# Side-chain chemistry at a minibinder interface with ester cyclase

The site on ester cyclase poses a mixed chemical problem: its strands, loops and helical segments place nonpolar side chains among charged residues and exposed backbone groups. A binder must cover the former without stranding the latter away from water or a hydrogen-bonding partner. Here a 65-residue minibinder meets the site with two helices.

Target sequence: MTTQEIIDRNKTTVMAFLEGTHSPDIEDVRIIDDTVSPDIVCHGFPGFPNGEFFDRESYKAFFRVFRESFSDMSFTVHALVAIEAFVSAHWEIHATHSGEFQGIAPDGARVVFDGVALYRMRDGTIAETWLTIHEPMLMAQLGRSAEAA

Starting binder sequence: PLTDRERLRQLDRMLRAIWVEKIIEAREAKGGDAERVERDFLRLIREARELQREMLEIQARLRAQ

In silico complex, binder last:
């Protein structure tokens, strides 16, 4: 394969992963089995020791737990850029704060936040990832009714 | 000196610059120098996380008032 063909394949894999894991159908997180290496290394994920985990089932669990706090989610990819070994995505989420998140009770507000993820690609699958959520943006929107009081 | 809210806005502008512009631009660098691109990405991610830590600390301080 040419370098450009590898890049195009890797971007397709990451888009399939992102669409499945943020699909309205929670069972679509099973796309992880097709798009993510069984030896996956994950960094920067809230709720895990040191923000890290090392298996596909933990990755699926992350997305399931996140949806317990945030419902009616819409997900937009603003940029998907790549070289042969890496894909990076800049994304944005709109959602309803409908469950407890980091000790903050839900107030039903619509929230918006964005983030960047970097994906190391190996043999057409995601082998390592670094997640960075704009956490201060998200946290500023949570629980505002109680704080404003 | 900046107020806490002014510092938050400043940190957000700095984070946005790293986030959207520099991380994307670094990845568009040409060629097969994956090690340099990886180091640059990880440095930028680390810098972004440091800015976020300060923002979260300021936010916590403001909530305690």
């Amino acid at each position: 394969m040419t370098t450009q063909e590898i890049i195009d394949r890797n971007k397709t894999t990451v888009m399939a992963f992102l669409e499945g894991t943020h699909s309205p159908d929670i069972e679509d997180v099973r796309i992880i089995d097709d798009t993510v290496s069984p030896d996956i290394v994950c960094h920067g994920f809230p709720g895990f020791p040191n923000g890290e985990f090392f298996d596909r089932e933990s990755y699926k669990a992350f997305f399931r737990v996140f949806r317990e706090s945030f419902s009616d989610m819409s997900f937009t990819v603003h940029a998907l850029v790549a070289i042969e070994a890496f894909v990076s995505a800049h994304w944005e989420i709109h959602a309803t704060h409908s469950g407890e998140f980091q000790g903050i009770a839900p107030d039903g507000a619509r929230v918006v936040f964005d983030g960047v993820a970097l994906y190391r690609m190996r043999d057409g699958t995601i082998a390592e990832t670094w997640l960075t959520i704009h956490e201060p943006m998200l946290m500023a929107q949570l629980g505002r009714s109680a704080e404003a009081a | 000196p900046l107020t806490d809210r002014e510092r938050l806005r400043q940190l957000d502008r700095m984070l946005r610059a790293i986030w959207v512009e520099k991380i994307i631009e670094a990845r568009e660098a040409k060629g097969g120098d994956a090690e340099r691109v990886e180091r640059d990405f990880l440095r930028l991610i680390r810098e972004a996380r440091e800015l976020q830590r300060e923002m979260l600390e300021i936010q916590a301080r403001l909530r305690a008032q």

None of these binders has been made or assayed, and all structures and outcomes are computed. Each variant is built on, and compared with, the current lead, initially the starting binder. Mutated residues always belong to the binder.

## Histidine in place of Leu56

With histidine in place of Leu56, predicted affinity falls sharply. Leucine, on the second helix, rests against the target's Glu135, Pro136 and Met139, whereas histidine only grazes Glu135. Two hydrogen bonds elsewhere also disappear. A polar ring seems a poor substitute on this largely nonpolar patch, and Leu56 stays.

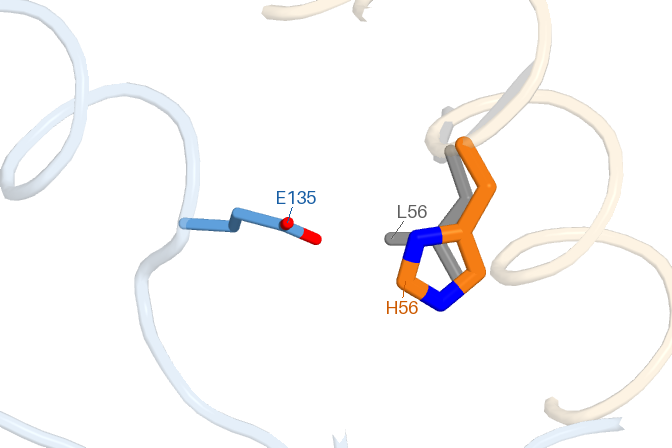
Histidine (orange) in place of Leu56 (gray, overlaid on the new pose), with the target's Glu135 (blue). Each close-up shows one of several predicted models, with close polar atoms joined by dashes; the text follows the consensus of the predictions, so the two can differ.

## Methionine in place of Arg16, tyrosine in place of Leu56

Relative to the current lead, modelled affinity with methionine in place of Arg16 and tyrosine in place of Leu56 decreases greatly. The pair removes both a first-helix salt bridge to the target's Asp114 and the leucine beside target Pro136. No reliable pose emerges, the two effects cannot be separated, and neither mutation is kept.

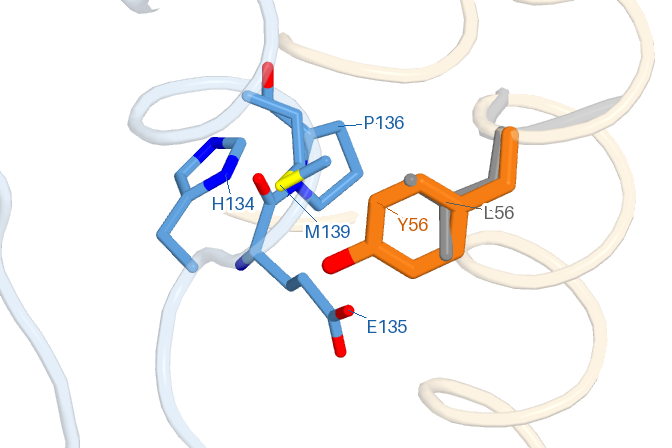
Tyrosine in place of Leu56, overlaid on the earlier pose, with target Glu135, Pro136 and Met139.

## Tyrosine in place of Leu42, asparagine in place of Arg49

The model indicates that tyrosine in place of Leu42 with asparagine in place of Arg49 severely weakens the interface. In the lead, these second-helix residues engage a target strand: leucine lies against Trp130, and arginine hydrogen-bonds to the Leu131 backbone. The variant cannot be placed with confidence and is dropped.

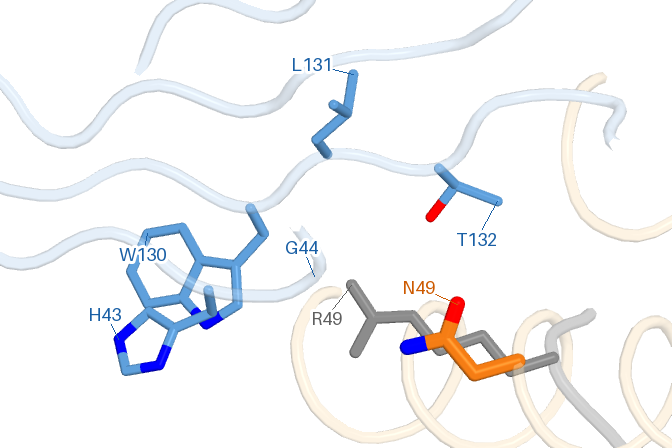
Asparagine in place of Arg49, with target Trp130, Leu131 and Thr132.

## Tyrosine in place of Arg49

Tyrosine in place of Arg49 is predicted to be a strongly affinity-reducing mutation. The complex is too uncertain to interpret, but a rigid phenol plausibly cannot reproduce arginine's flexible reach to the target's Leu131 backbone. Arginine remains.

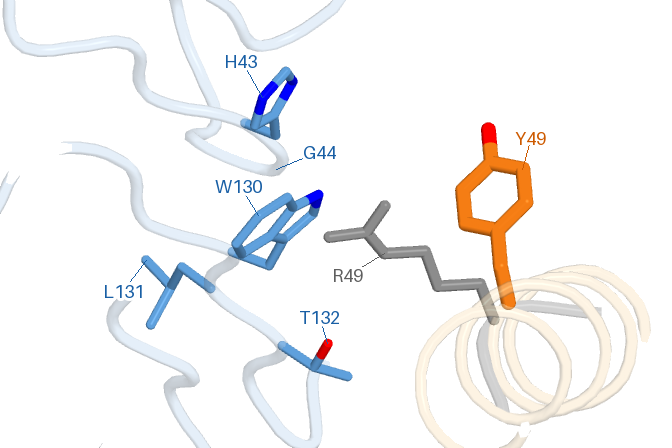
Tyrosine in place of Arg49, overlaid on the earlier pose, with target His43, Leu131 and Thr132.

## Valine in place of Arg49

With valine in place of Arg49, computed affinity drops steeply, again without a dependable pose. Valine's short side chain cannot donate the hydrogen bond to target Leu131, and its branching suits helices poorly. Since large and small replacements both suffer, bulk alone is an unlikely explanation. The lead stands.

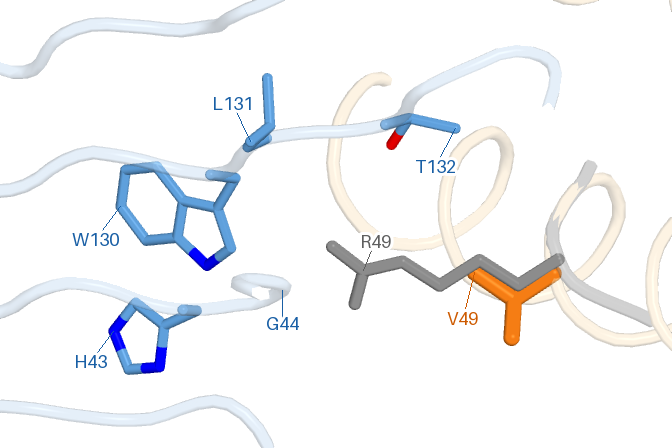
Valine in place of Arg49, overlaid on the earlier pose, with target Gly44, Leu131 and Thr132.

## Glutamate in place of Gln59

Expected affinity with glutamate in place of Gln59 decreases relative to the lead. Glutamine, late in the second helix, touches the target's Pro136 and hydrogen-bonds to its backbone; glutamate instead meets target Ala140. A carboxylate cannot donate to a backbone carbonyl, which probably contributes, and Gln59 is retained.

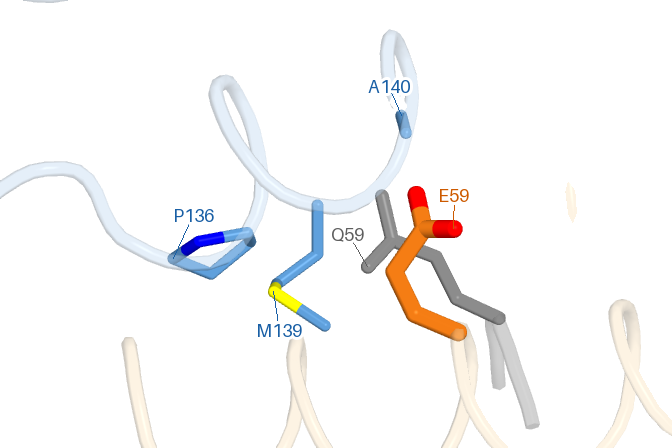
Glutamate in place of Gln59, with target Pro136, Met139 and Ala140.

## Valine in place of Gln52

In the model, valine in place of Gln52 strengthens the interface. This second-helix position gives up hydrogen bonds to the backbone of target Ile133 and Glu135 but still contacts Pro136. Meanwhile, the binder's Phe41, Ile45 and Arg49 gain contacts with target Phe86, Val116 and Thr132, respectively. A compact nonpolar side chain may let the helix settle more favorably. This variant becomes the current lead.

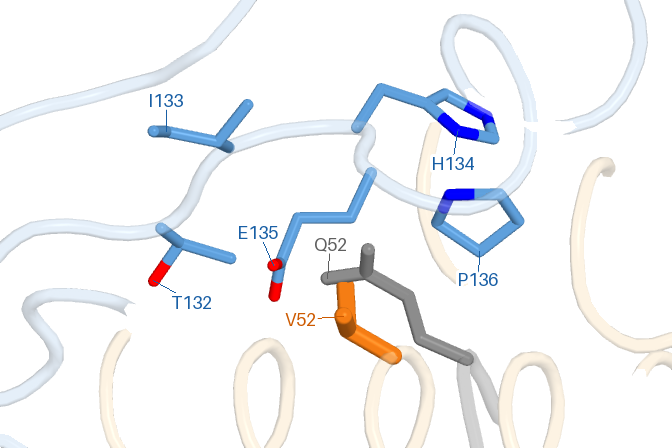
Valine in place of Gln52, with target Ile133, Glu135 and Pro136.

## Methionine in place of Glu38

Methionine in place of Glu38 is computed to be roughly affinity-neutral. This second-helix residue stays against target Phe86 and trades a salt bridge with Arg120 for contact with Ile83, while some neighboring packing is lost. The new nonpolar contact may offset those losses. The lead keeps Glu38.

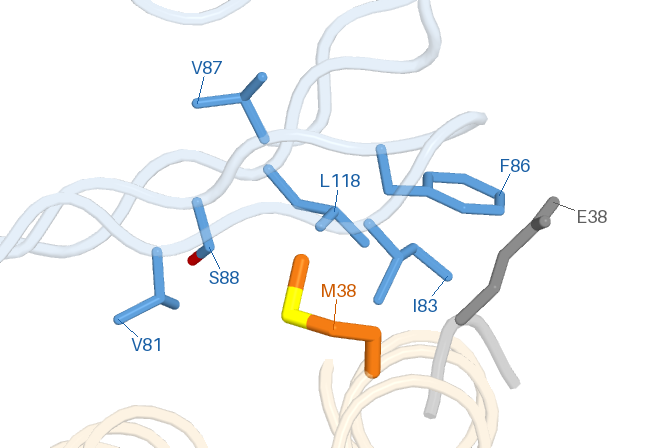
Methionine in place of Glu38, the old binder overlaid on the new pose, with target Ile83 and Phe86.

## Valine in place of Leu42, tyrosine in place of Val52

With valine in place of Leu42 and tyrosine in place of Val52, predicted affinity is far lower. Shortening the first side chain could uncover target Trp130, and enlarging the second could crowd target Pro136. Without a trustworthy pose, both remain conjecture. Neither mutation is adopted.

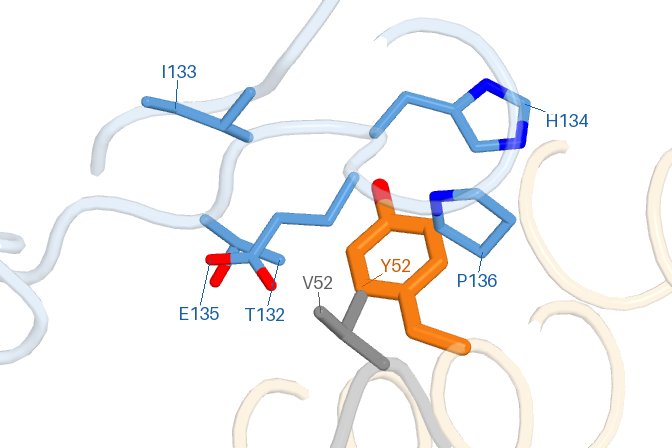
Tyrosine in place of Val52, with target Ile133, Glu135 and Pro136.

## Lysine in place of Arg49

Against the current lead, modelled affinity with lysine in place of Arg49 decreases greatly. Arginine in this lead lies against the target's His43 and Thr132, whereas lysine merely brushes Gly44 and Thr132. Positive charge alone appears insufficient, suggesting a need for the broad, flat guanidinium group. Arg49 stays.

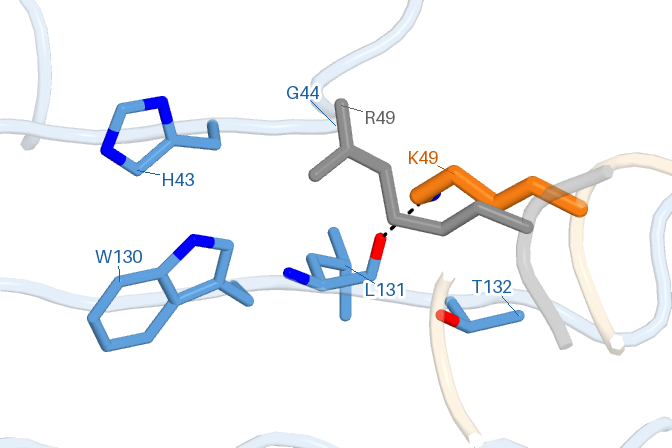
Lysine in place of Arg49, with target His43, Gly44 and Thr132.

## Tryptophan in place of Met55, lysine in place of Leu56

The model indicates a much weaker interface with tryptophan in place of Met55 and lysine in place of Leu56. The original pair flanks target Pro136, also touching His134 and Glu135. Added bulk or charge might disrupt this fit, but no credible pose distinguishes the two. The lead is unchanged.

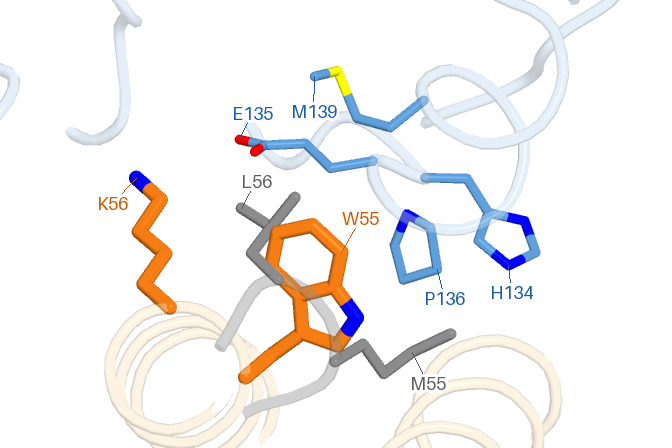
Tryptophan in place of Met55 and lysine in place of Leu56, with target His134, Glu135 and Pro136.

## Phenylalanine in place of Arg27

Phenylalanine in place of Arg27 is predicted to enhance affinity. From the first helix, arginine reaches only the target's Val81; phenylalanine also meets Ala82, Phe86, Val87, Ser88 and Leu118. The ring probably buries this mostly hydrophobic strand surface better than a charged chain can. Phe27 joins the lead.

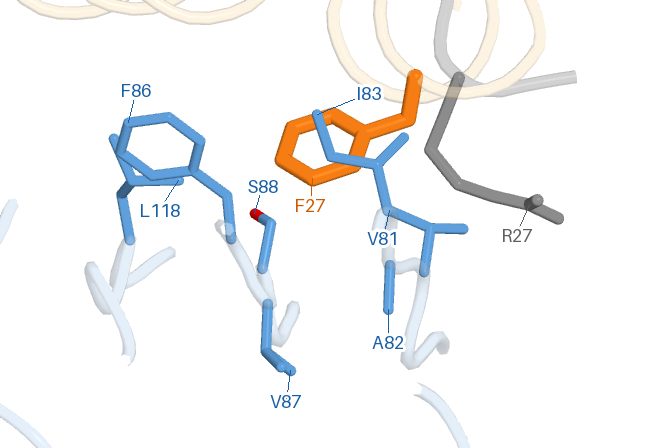
Phenylalanine in place of Arg27, with target Val81, Phe86 and Leu118.

## Tryptophan in place of Leu15, tyrosine in place of Phe41

With tryptophan in place of Leu15 and tyrosine in place of Phe41, computed affinity declines. On the first helix, position 15 extends its contacts from target His134 to Asp114, Gly115 and Thr132; on the second, position 41 adds target Ser88 to Leu118. However, the binder's Trp19 loses target Asp114, Gly115 and His134. The two indoles may compete for one surface, although tyrosine's share is unresolved. Both mutations are set aside.

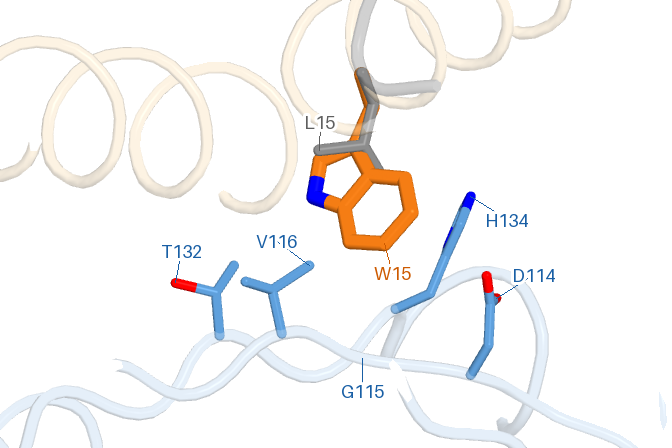
Tryptophan in place of Leu15, with target Asp114, Gly115 and His134.

## Methionine in place of Trp19, serine in place of Lys30

Expected affinity with methionine in place of Trp19 and serine in place of Lys30 increases over the lead. Methionine preserves contacts with target Asp114, Gly115, Val116 and His134, relinquishing Thr132 and Ile133. Serine skims target Ile83, where lysine has no steady partner. The binder's Ile23 gains target Val116, and its Ala34 and Val37 gain target Phe86. Less bulk on the first helix may ease the overall fit, and both mutations are carried forward with shared credit.

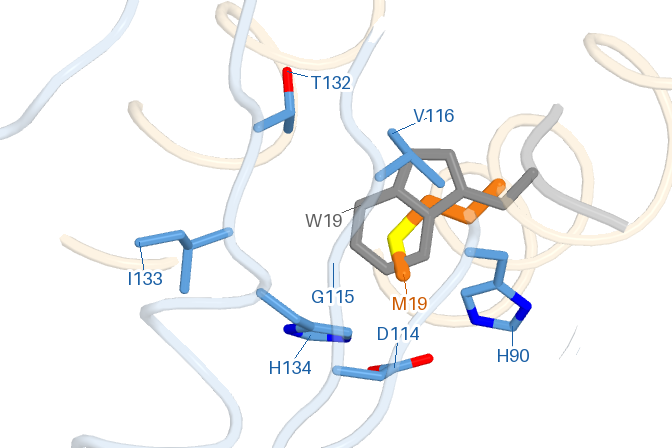
Methionine in place of Trp19, with target Asp114, Val116 and His134.

## Valine in place of Leu15, alanine in place of Phe41

According to the model, valine in place of Leu15 with alanine in place of Phe41 strengthens the interface. The smaller residues still touch target His134 and Leu118, respectively. The binder's Met19 gains target Thr132 and its Phe27 gains target Ile83 and Val87, although the salt bridge from Arg16 to target Asp114 is lost. Trimming may let neighbors seat better, but neither mutation is isolated. Both enter the lead.

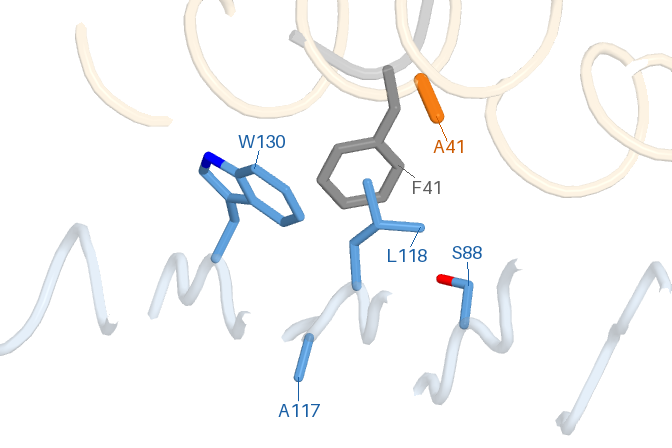
Alanine in place of Phe41, with target Ser88, Leu118 and Trp130.

## Arginine in place of Phe27

Arginine in place of Phe27 is a predicted affinity-reducing change. Arginine touches target Val81 and hydrogen-bonds to the Ala82 backbone, but abandons the rest of the ring's patch. That bond apparently cannot repay the lost nonpolar burial, so Phe27 remains.

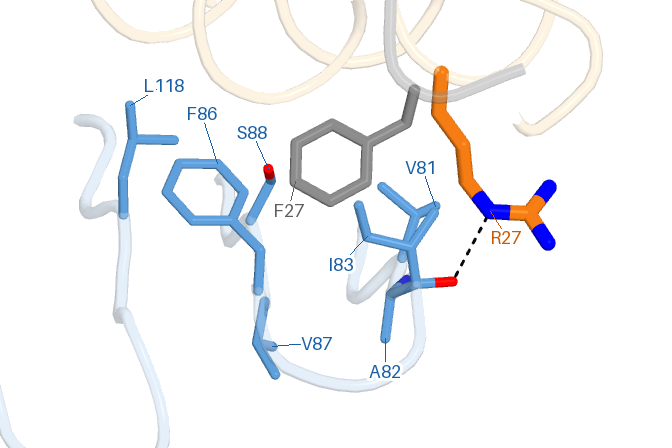
Arginine in place of Phe27, with target Val81, Ala82 and Phe86.

## What the predictions favor

The best design overall carries Val15, Met19, Phe27, Ser30, Ala41 and Val52. Its interface is confidently modelled, and it is predicted to bind far better than the starting binder.

Final sequence: PLTDRERLRQLDRMVRAIMVEKIIEAFEASGGDAERVERDALRLIREARELVREMLEIQARLRAQ

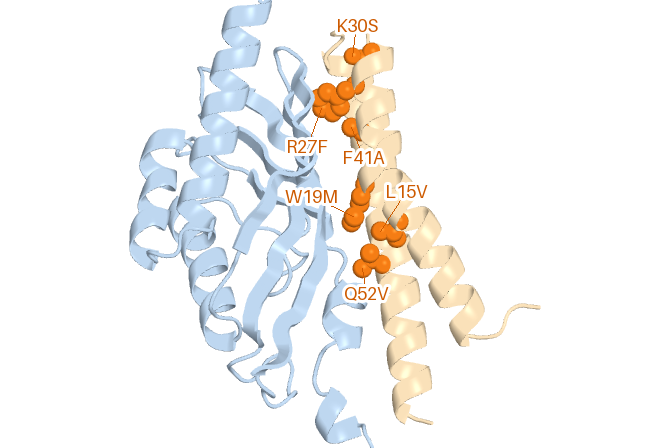
The final complex, with the target pale blue, the binder pale orange and side chains differing from the start as orange spheres.

The predictions favor an aromatic ring at binder position 27, covering the target's Val81, Phe86 and Leu118, and arginine at position 49, where even lysine fares poorly. Around target Pro136, they favor compact Val52, aliphatic Leu56 and a hydrogen-bond donor at position 59. The binder's Met55 beside that proline and Leu42 against target Trp130 also seem worth preserving, although they are varied only in pairs.

Paired mutations likewise suggest modest nonpolar side chains at binder positions 15, 19 and 41, facing target His134, Val116 and Leu118, while the salt bridges to target Asp114 and Arg120 appear negotiable. The predictions disfavor replacing Arg49, putting charge or polar rings on the nonpolar patches, and adding bulk that displaces a neighbor's contacts.